# A minibinder against Cmr5

The target is Cmr5 from Clostridiaceae, a protein associated with type III-B CRISPR systems. The binding site is a mostly helical surface formed largely by the two ends of its chain.

Target sequence: MPNNAQIIEKVNELIELCNKNGYWQRRNKVGSSNIRGVASAIQNAECFKEVELYIKYKEAKRNGWDERIGTVTFANKILNHLNYLTNNIQEEKEKLQIASKYFGYLYWAVYTYNKD

Starting binder, 64 residues: MKKRHSFAEGIRSMYRFAELEARYAAEPGSVTEADVEEFIREFKEILPPELTPAAIRRMFGLES

Structure prediction before any mutation:
Amino acid sequence: MPNNAQIIEKVNELIELCNKNGYWQRRNKVGSSNIRGVASAIQNAECFKEVELYIKYKEAKRNGWDERIGTVTFANKILNHLNYLTNNIQEEKEKLQIASKYFGYLYWAVYTYNKD
Amino acid sequence: MKKRHSFAEGIRSMYRFAELEARYAAEPGSVTEADVEEFIREFKEILPPELTPAAIRRMFGLES
Repeated sequence: MPNNAQIIEKVNELIELCNKNGYWQRRNKVGSSNIRGVASAIQNAECFKEVELYIKYKEAKRNGWDERIGTVTFANKILNHLNYLTNNIQEEKEKLQIASKYFGYLYWAVYTYNKD
Repeated sequence: MKKRHSFAEGIRSMYRFAELEARYAAEPGSVTEADVEEFIREFKEILPPELTPAAIRRMFGLES
């Protein structure tokens, strides 16, 4: 199981990639409320596959989740991080906990930034 | 000039919080009330609304 610092490191990677690509200045950027909504959906998920499908659903609805940050979309970068962090985890509850923590930290970061 | 917050401030607060959590999990006595109050005082303006001072104190065994 990754420790919390390893999860934060991946969140920071997303933040830095977004910064490099001007993501936070876009009108349709994903906001903290939208991220909080995904965190809530994860709490109701029975398995990690549901989380993956929900993020792909958010990407299909656009609203900033499909915005490219270099060669990947915002949603796809998150999916890559979650798959990396859960790659050697067998228990679904542990995978869901990792996903929940990732989105919790992402919410924290975006909430802090949007207080300008 | 109006104070603003950066992603860097947010990330630093997360690492500090994670460090306190790890210390508490390994040895609860290593995290003092002073450590927790200093964290709250330093980062209060950038904590998300779900991380109230009361919730943070409960997480570290100070109000349970």

On the target, the site takes in a helical stretch from Asn4 to Asn19, Trp24, Arg36, a helical stretch from Tyr105 to Asn114, and the loop residues Lys115 and Asp116.

Every structure and every verdict on binding here is a computed prediction, not a measurement. Each trial makes one mutation in the binder and is compared with the working design, the best so far.

## Around the target's Trp108 and first helix

Q: Phe39, in the binder's second helix, rests against target Trp108. How does mutating phenylalanine 39 to asparagine affect binding?

A: Predicted binding is greatly impaired, and the starting design stays. The variant has no reliable modelled position on the target. A small polar amide is probably a poor substitute for a ring that may support both the contact and the binder's fold.

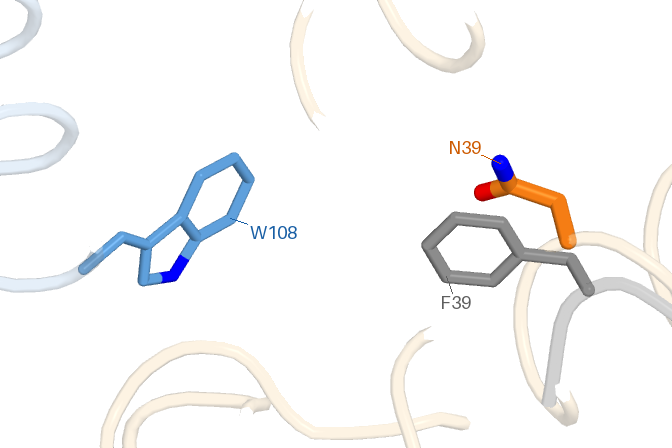
Phenylalanine 39 to asparagine beside target Trp108, with the old side chain gray, the new one orange and the target's residues blue. The close-ups each come from a single predicted structure, whose polar contacts are dashed; the text goes by what most predictions agree on, which may be fewer bonds.

Q: Tyr15, in the binder's first helix, lies against target Ala5 and Ile8. Claim: tyrosine 15 to glutamate makes a better binder. Agree or disagree?

A: Disagree; it is predicted to bind worse and is dropped. Glutamate only grazes target Ile8. These nonpolar neighbours likely suit a broad ring better than a charge.

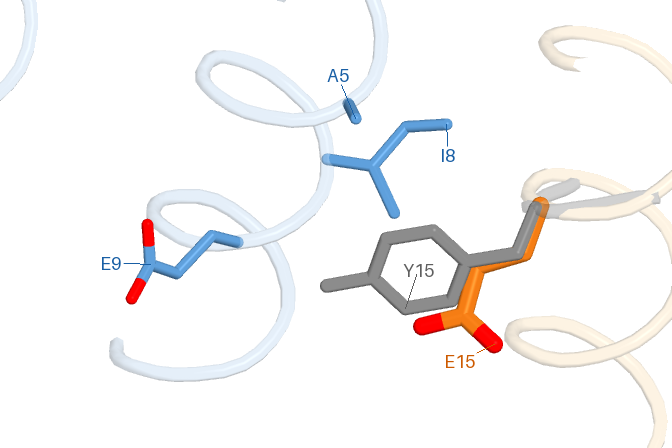
Tyrosine 15 to glutamate, with target Ala5, Ile8 and Glu9.

Q: Ser13, in the binder's first helix, touches target Trp108 and hydrogen bonds to it. What happens to binding with serine 13 to alanine?

A: It likely goes up, and Ala13 enters the working design. The hydrogen bond disappears, but the contact remains. Alanine favors helices and has no hydroxyl to strip of water, which may outweigh the lost bond.

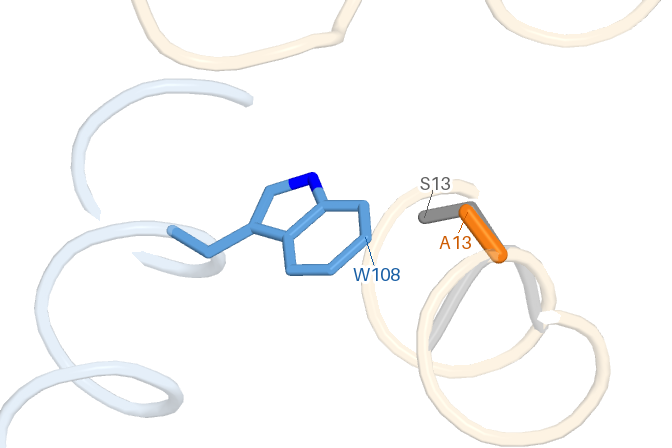
Serine 13 to alanine, with target Trp108.

Q: Glu21, in the binder's first helix, hydrogen bonds to target Asn4. How would you characterise the outcome of glutamate 21 to phenylalanine?

A: Modelled binding is much weaker, so Glu21 stays. The ring merely brushes target Asn4 and cannot replace the hydrogen bond. Contacts appear elsewhere, with target Tyr107, Trp108 and Tyr111, but do not seem to compensate.

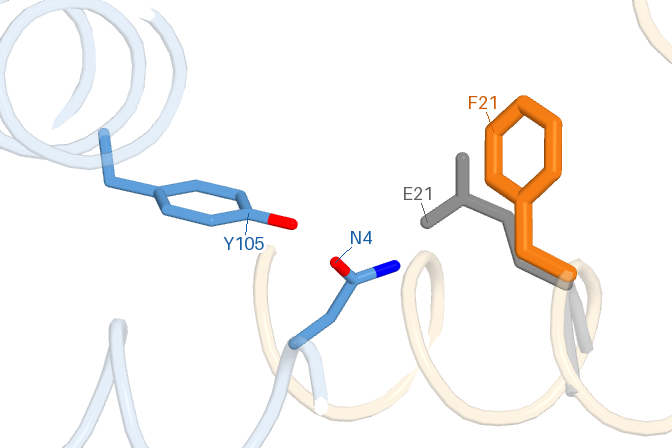
Glutamate 21 to phenylalanine, with target Asn4 and Tyr105.

Q: Leu51, in the loop after the binder's second helix, sits against target Trp108. Claim: leucine 51 to phenylalanine improves binding. Agree or disagree?

A: Disagree; the prediction is weaker binding, and leucine is kept. Phenylalanine still meets target Trp108, and the same extra contacts appear as in the previous trial. The contacts do not explain the decline, though a rigid ring may fit less comfortably.

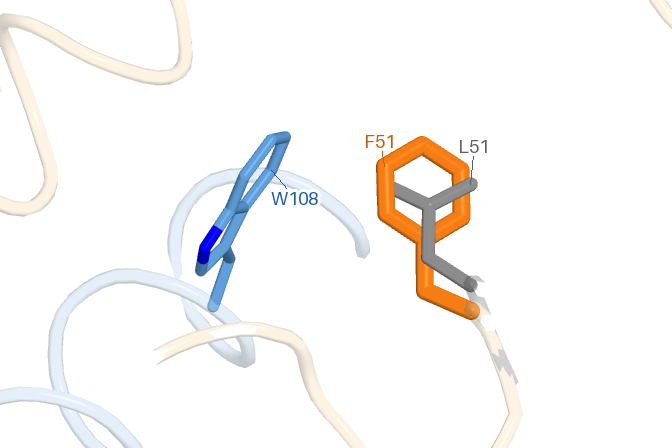
Leucine 51 to phenylalanine, with target Trp108.

## The binder's loops and second helix

Q: His5, in the binder's opening loop, leans on target Thr112. What happens to binding with histidine 5 to valine?

A: It likely falls sharply, and the mutation is discarded. Valine makes only glancing contact with target Thr112, Tyr113 and Asp116, while binder Phe7 loses target Val110. A short, nonpolar side chain may seat this loop poorly.

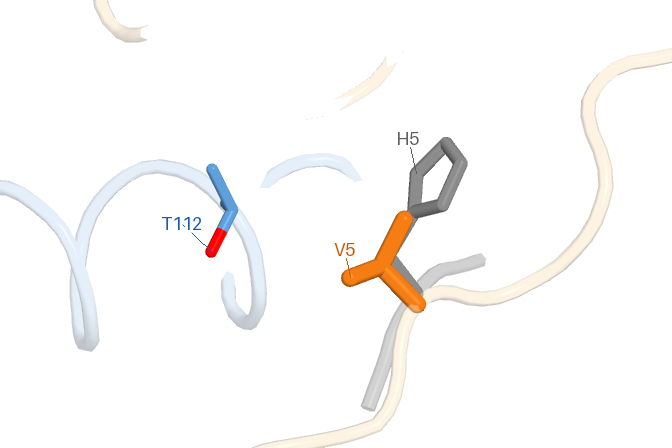
Histidine 5 to valine, with target Thr112.

Q: In the working design, Phe39 of the second helix only skims target Trp108. What is the outcome of phenylalanine 39 to leucine?

A: Predicted binding is severely impaired, so Phe39 remains. Leucine keeps no consistent contact with the target. Since both polar and nonpolar replacements fare badly, the large ring may matter for holding the binder in shape.

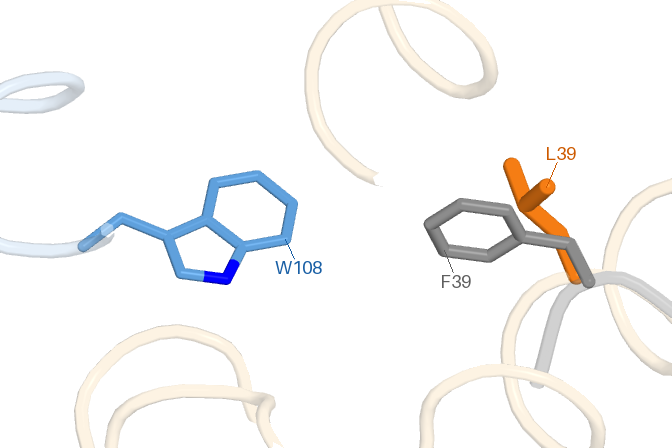
Phenylalanine 39 to leucine, with target Trp108.

Q: Binder loop residue Ile46 nestles against target Thr112, with backbone hydrogen bonds to that residue and target Trp108. Claim: isoleucine 46 to glutamate binds better. Agree or disagree?

A: Disagree; it is expected to bind worse and is set aside. Only the backbone bond to target Trp108 survives at this position. Binder His5 also loses target Thr112, and binder Phe7 loses target Val110, despite new contacts with target Tyr107 and Asp116. Isoleucine's nonpolar bulk probably helps hold the threonine between the binder's loops.

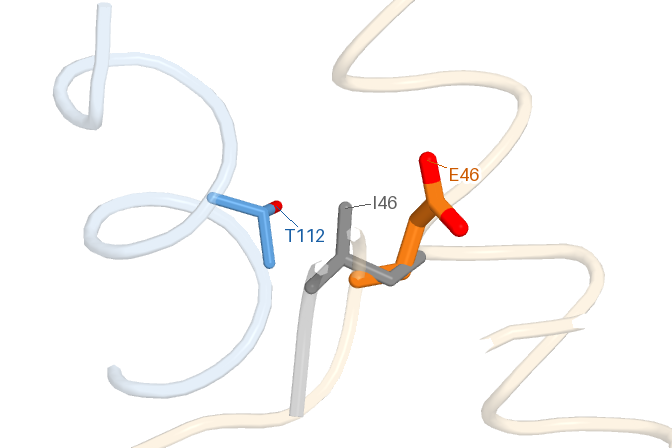
Isoleucine 46 to glutamate, with target Thr112.

Q: Binder loop residue Leu51 still contacts target Trp108. What does leucine 51 to glutamate do to binding?

A: It likely drops steeply, and Leu51 stays. No trustworthy bound arrangement emerges. Burying a charge against tryptophan is probably costly, and the earlier phenylalanine result suggests that shape matters too.

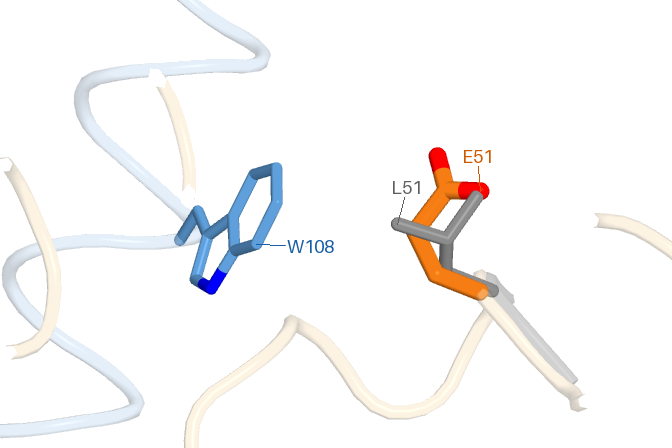
Leucine 51 to glutamate, laid onto the earlier design's pose, with target Trp108.

## The face of the binder's first helix

Q: Binder Phe17 presses against target Trp108. How would you characterise the outcome of phenylalanine 17 to leucine?

A: Predicted binding improves, and Leu17 joins Ala13 in the working design. Leucine keeps the tryptophan contact, and binder Pro48 gains one with target Tyr111. A smaller, helix-friendly side chain may let the surfaces settle together more easily.

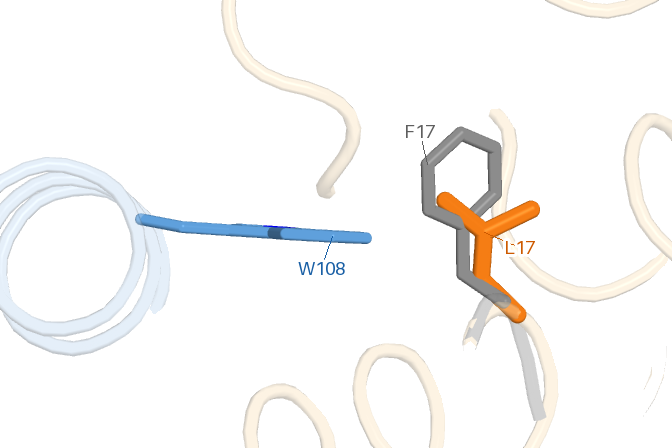
Phenylalanine 17 to leucine, with target Trp108.

Q: Binder Phe7 sits among target Ile15, Trp24, Ala109, Val110 and Tyr113. Claim: phenylalanine 7 to glycine gives a better binder. Agree or disagree?

A: Disagree; modelled binding is far worse, and Phe7 is retained. Glycine has only faint contact with target Ile15, Ala109 and Tyr113. Removing the ring probably empties a hydrophobic pocket and loosens the helix.

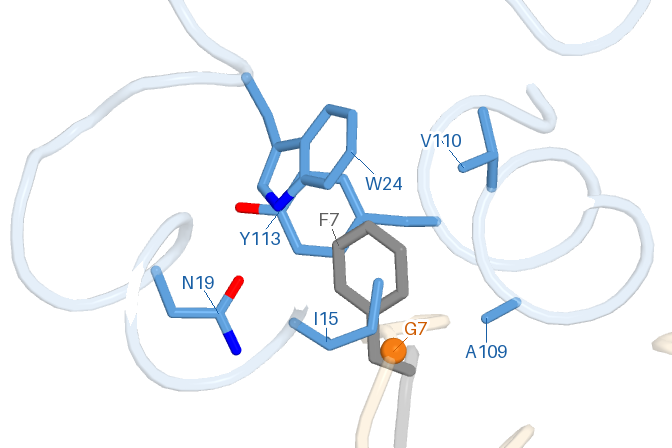
Phenylalanine 7 to glycine, with target Ile15, Asn19, Trp24, Ala109, Val110 and Tyr113.

Q: Binder Met14 reaches target Ile8, Tyr105, Trp108 and Ala109. What happens to binding with methionine 14 to leucine?

A: It likely goes down a long way, so methionine stays. Leucine keeps the other partners but misses target Ala109. Binder Ile11 loses target Ile8, although binder Phe39 regains target Trp108. Methionine's long, flexible chain seems to fit where a branched one does not.

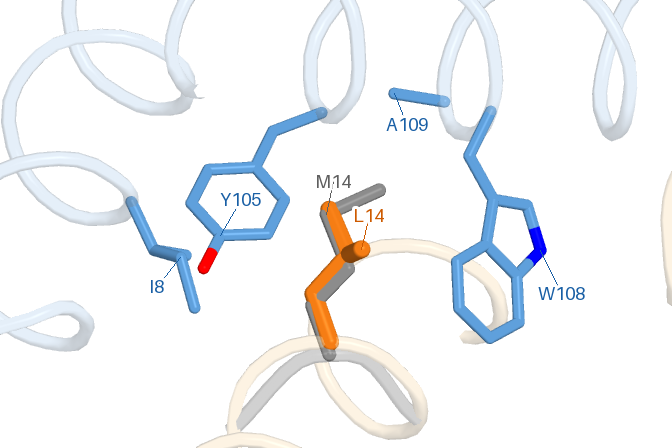
Methionine 14 to leucine, with target Ile8, Tyr105, Trp108 and Ala109.

## The margins of the interface

Q: Binder loop residue His5 now contacts target Thr112 and Lys115. What is the outcome of histidine 5 to leucine?

A: Expected binding is greatly impaired, and His5 is kept. Leucine holds target Thr112 but not Lys115, and binder Phe7 again loses target Val110. Taken with the valine result, this suggests that histidine's flat, polar ring offers something aliphatic side chains lack.

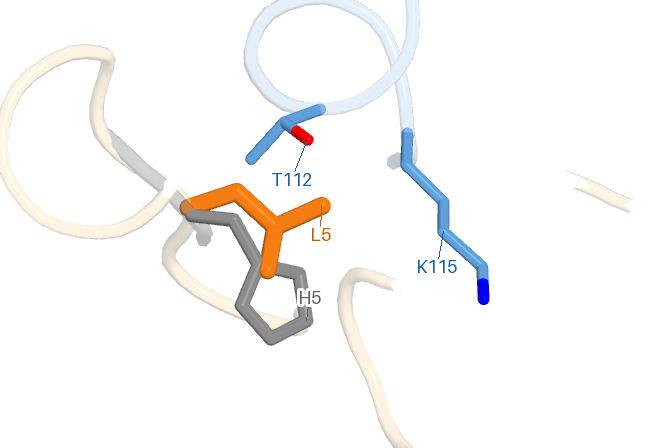
Histidine 5 to leucine, with target Thr112 and Lys115.

Q: Binder loop residue Glu50 lies along target Tyr107, and in the starting design also forms a salt bridge with target Arg36. Claim: glutamate 50 to leucine strengthens binding. Agree or disagree?

A: Disagree; it is predicted to bind much worse and is dropped. Leucine touches target Arg36, and binder Pro49 picks up target Tyr107, but other binder residues lose contacts with target Ile8, Val110 and Tyr111. A negative charge near the arginine may help align the whole binder.

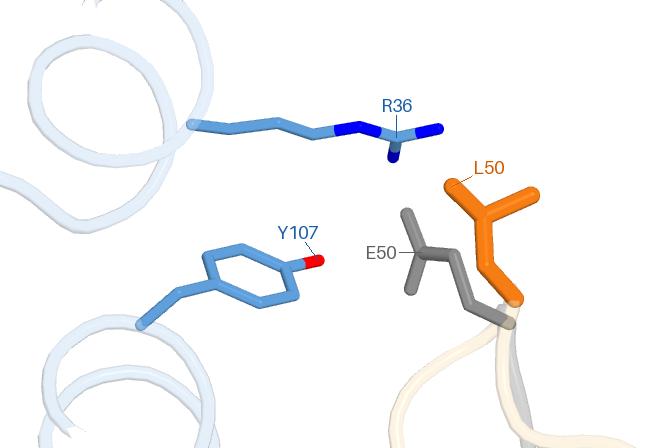
Glutamate 50 to leucine, with target Arg36 and Tyr107.

Q: Ala18, in the binder's first helix, lightly brushes target Asn4, Ala5 and Ile8. What happens to binding with alanine 18 to methionine?

A: It likely plunges, so Ala18 remains. The variant cannot be placed on the target with confidence. There is probably too little room between the helices for a long side chain.

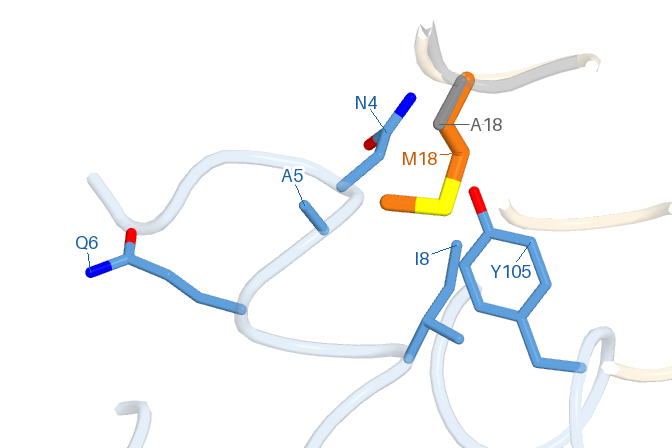
Alanine 18 to methionine, laid onto the earlier design's pose, with target Asn4, Ala5, Gln6, Ile8 and Tyr105.

Q: Ser6, just before the binder's first helix, grazes target Thr112. How would you characterise the outcome of serine 6 to proline?

A: Predicted binding is much weaker, and serine stays. Proline meets target Tyr113, but binder Phe7 loses target Val110 and binder Ile11 loses target Ile8. Serine often caps the start of a helix, and rigid proline may shift this one.

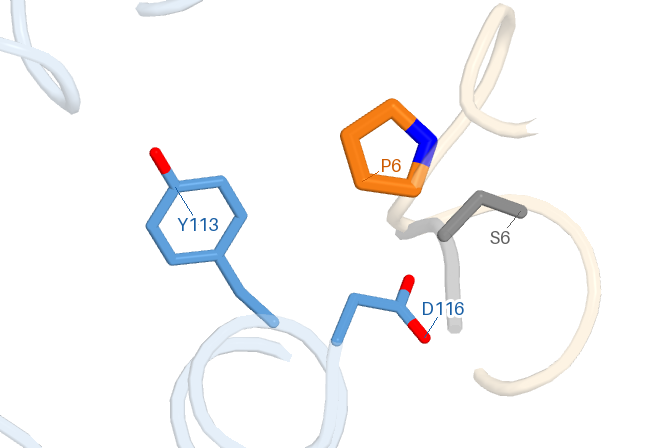
Serine 6 to proline, with target Tyr113 and Asp116.

Q: Lys3, in the binder's opening loop, has only slight contact with target Lys115. Claim: lysine 3 to arginine makes a better binder. Agree or disagree?

A: Agree; it is predicted to bind better, and Arg3 enters the working design. Arginine lies against target Tyr113 and hydrogen bonds to both its backbone and its side chain. The charge is unchanged, so the gain probably comes from arginine's flat tip, which is rich in hydrogen bond donors.

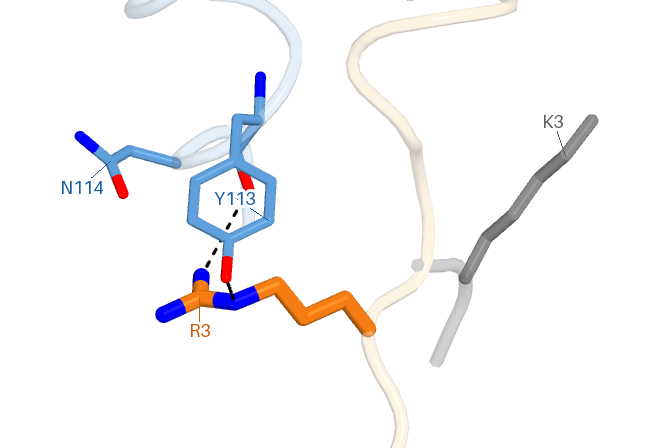
Lysine 3 to arginine, with the old binder laid onto the new pose, beside target Tyr113 and Asn114.

## The whole interface

The best design carries serine 13 to alanine, phenylalanine 17 to leucine and lysine 3 to arginine. It is predicted to bind far better than the start, with a confidently modelled interface.

Final binder: MKRRHSFAEGIRAMYRLAELEARYAAEPGSVTEADVEEFIREFKEILPPELTPAAIRRMFGLES

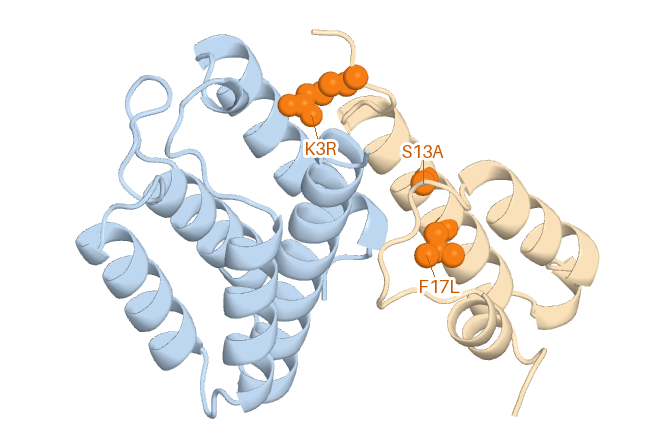
The final complex, with the target pale blue, the binder pale orange and the side chains that differ from the start as orange spheres.

The predictions favor a well-fitted nonpolar surface around target Trp108, made from binder Ala13, Met14, Leu17, Pro48 and Leu51. They also favor binder Phe7 in the pocket by target Ile15 and Trp24, Tyr15 over target Ala5 and Ile8, and Ile46 against target Thr112. Binder Phe39 appears important despite little direct contact.

At the margins, the predictions favor polar side chains: binder Arg3 at target Tyr113, His5 by target Thr112 and Lys115, Glu21 at target Asn4, and Glu50 near target Arg36.

They argue against replacing those polar residues with hydrophobic ones, as tried at binder positions 5, 21 and 50, and against negative charge at 15, 46 or 51. Also disfavored are extra bulk at 18 or 51, a smaller residue at 7 or 39, leucine at 14 and proline at 6.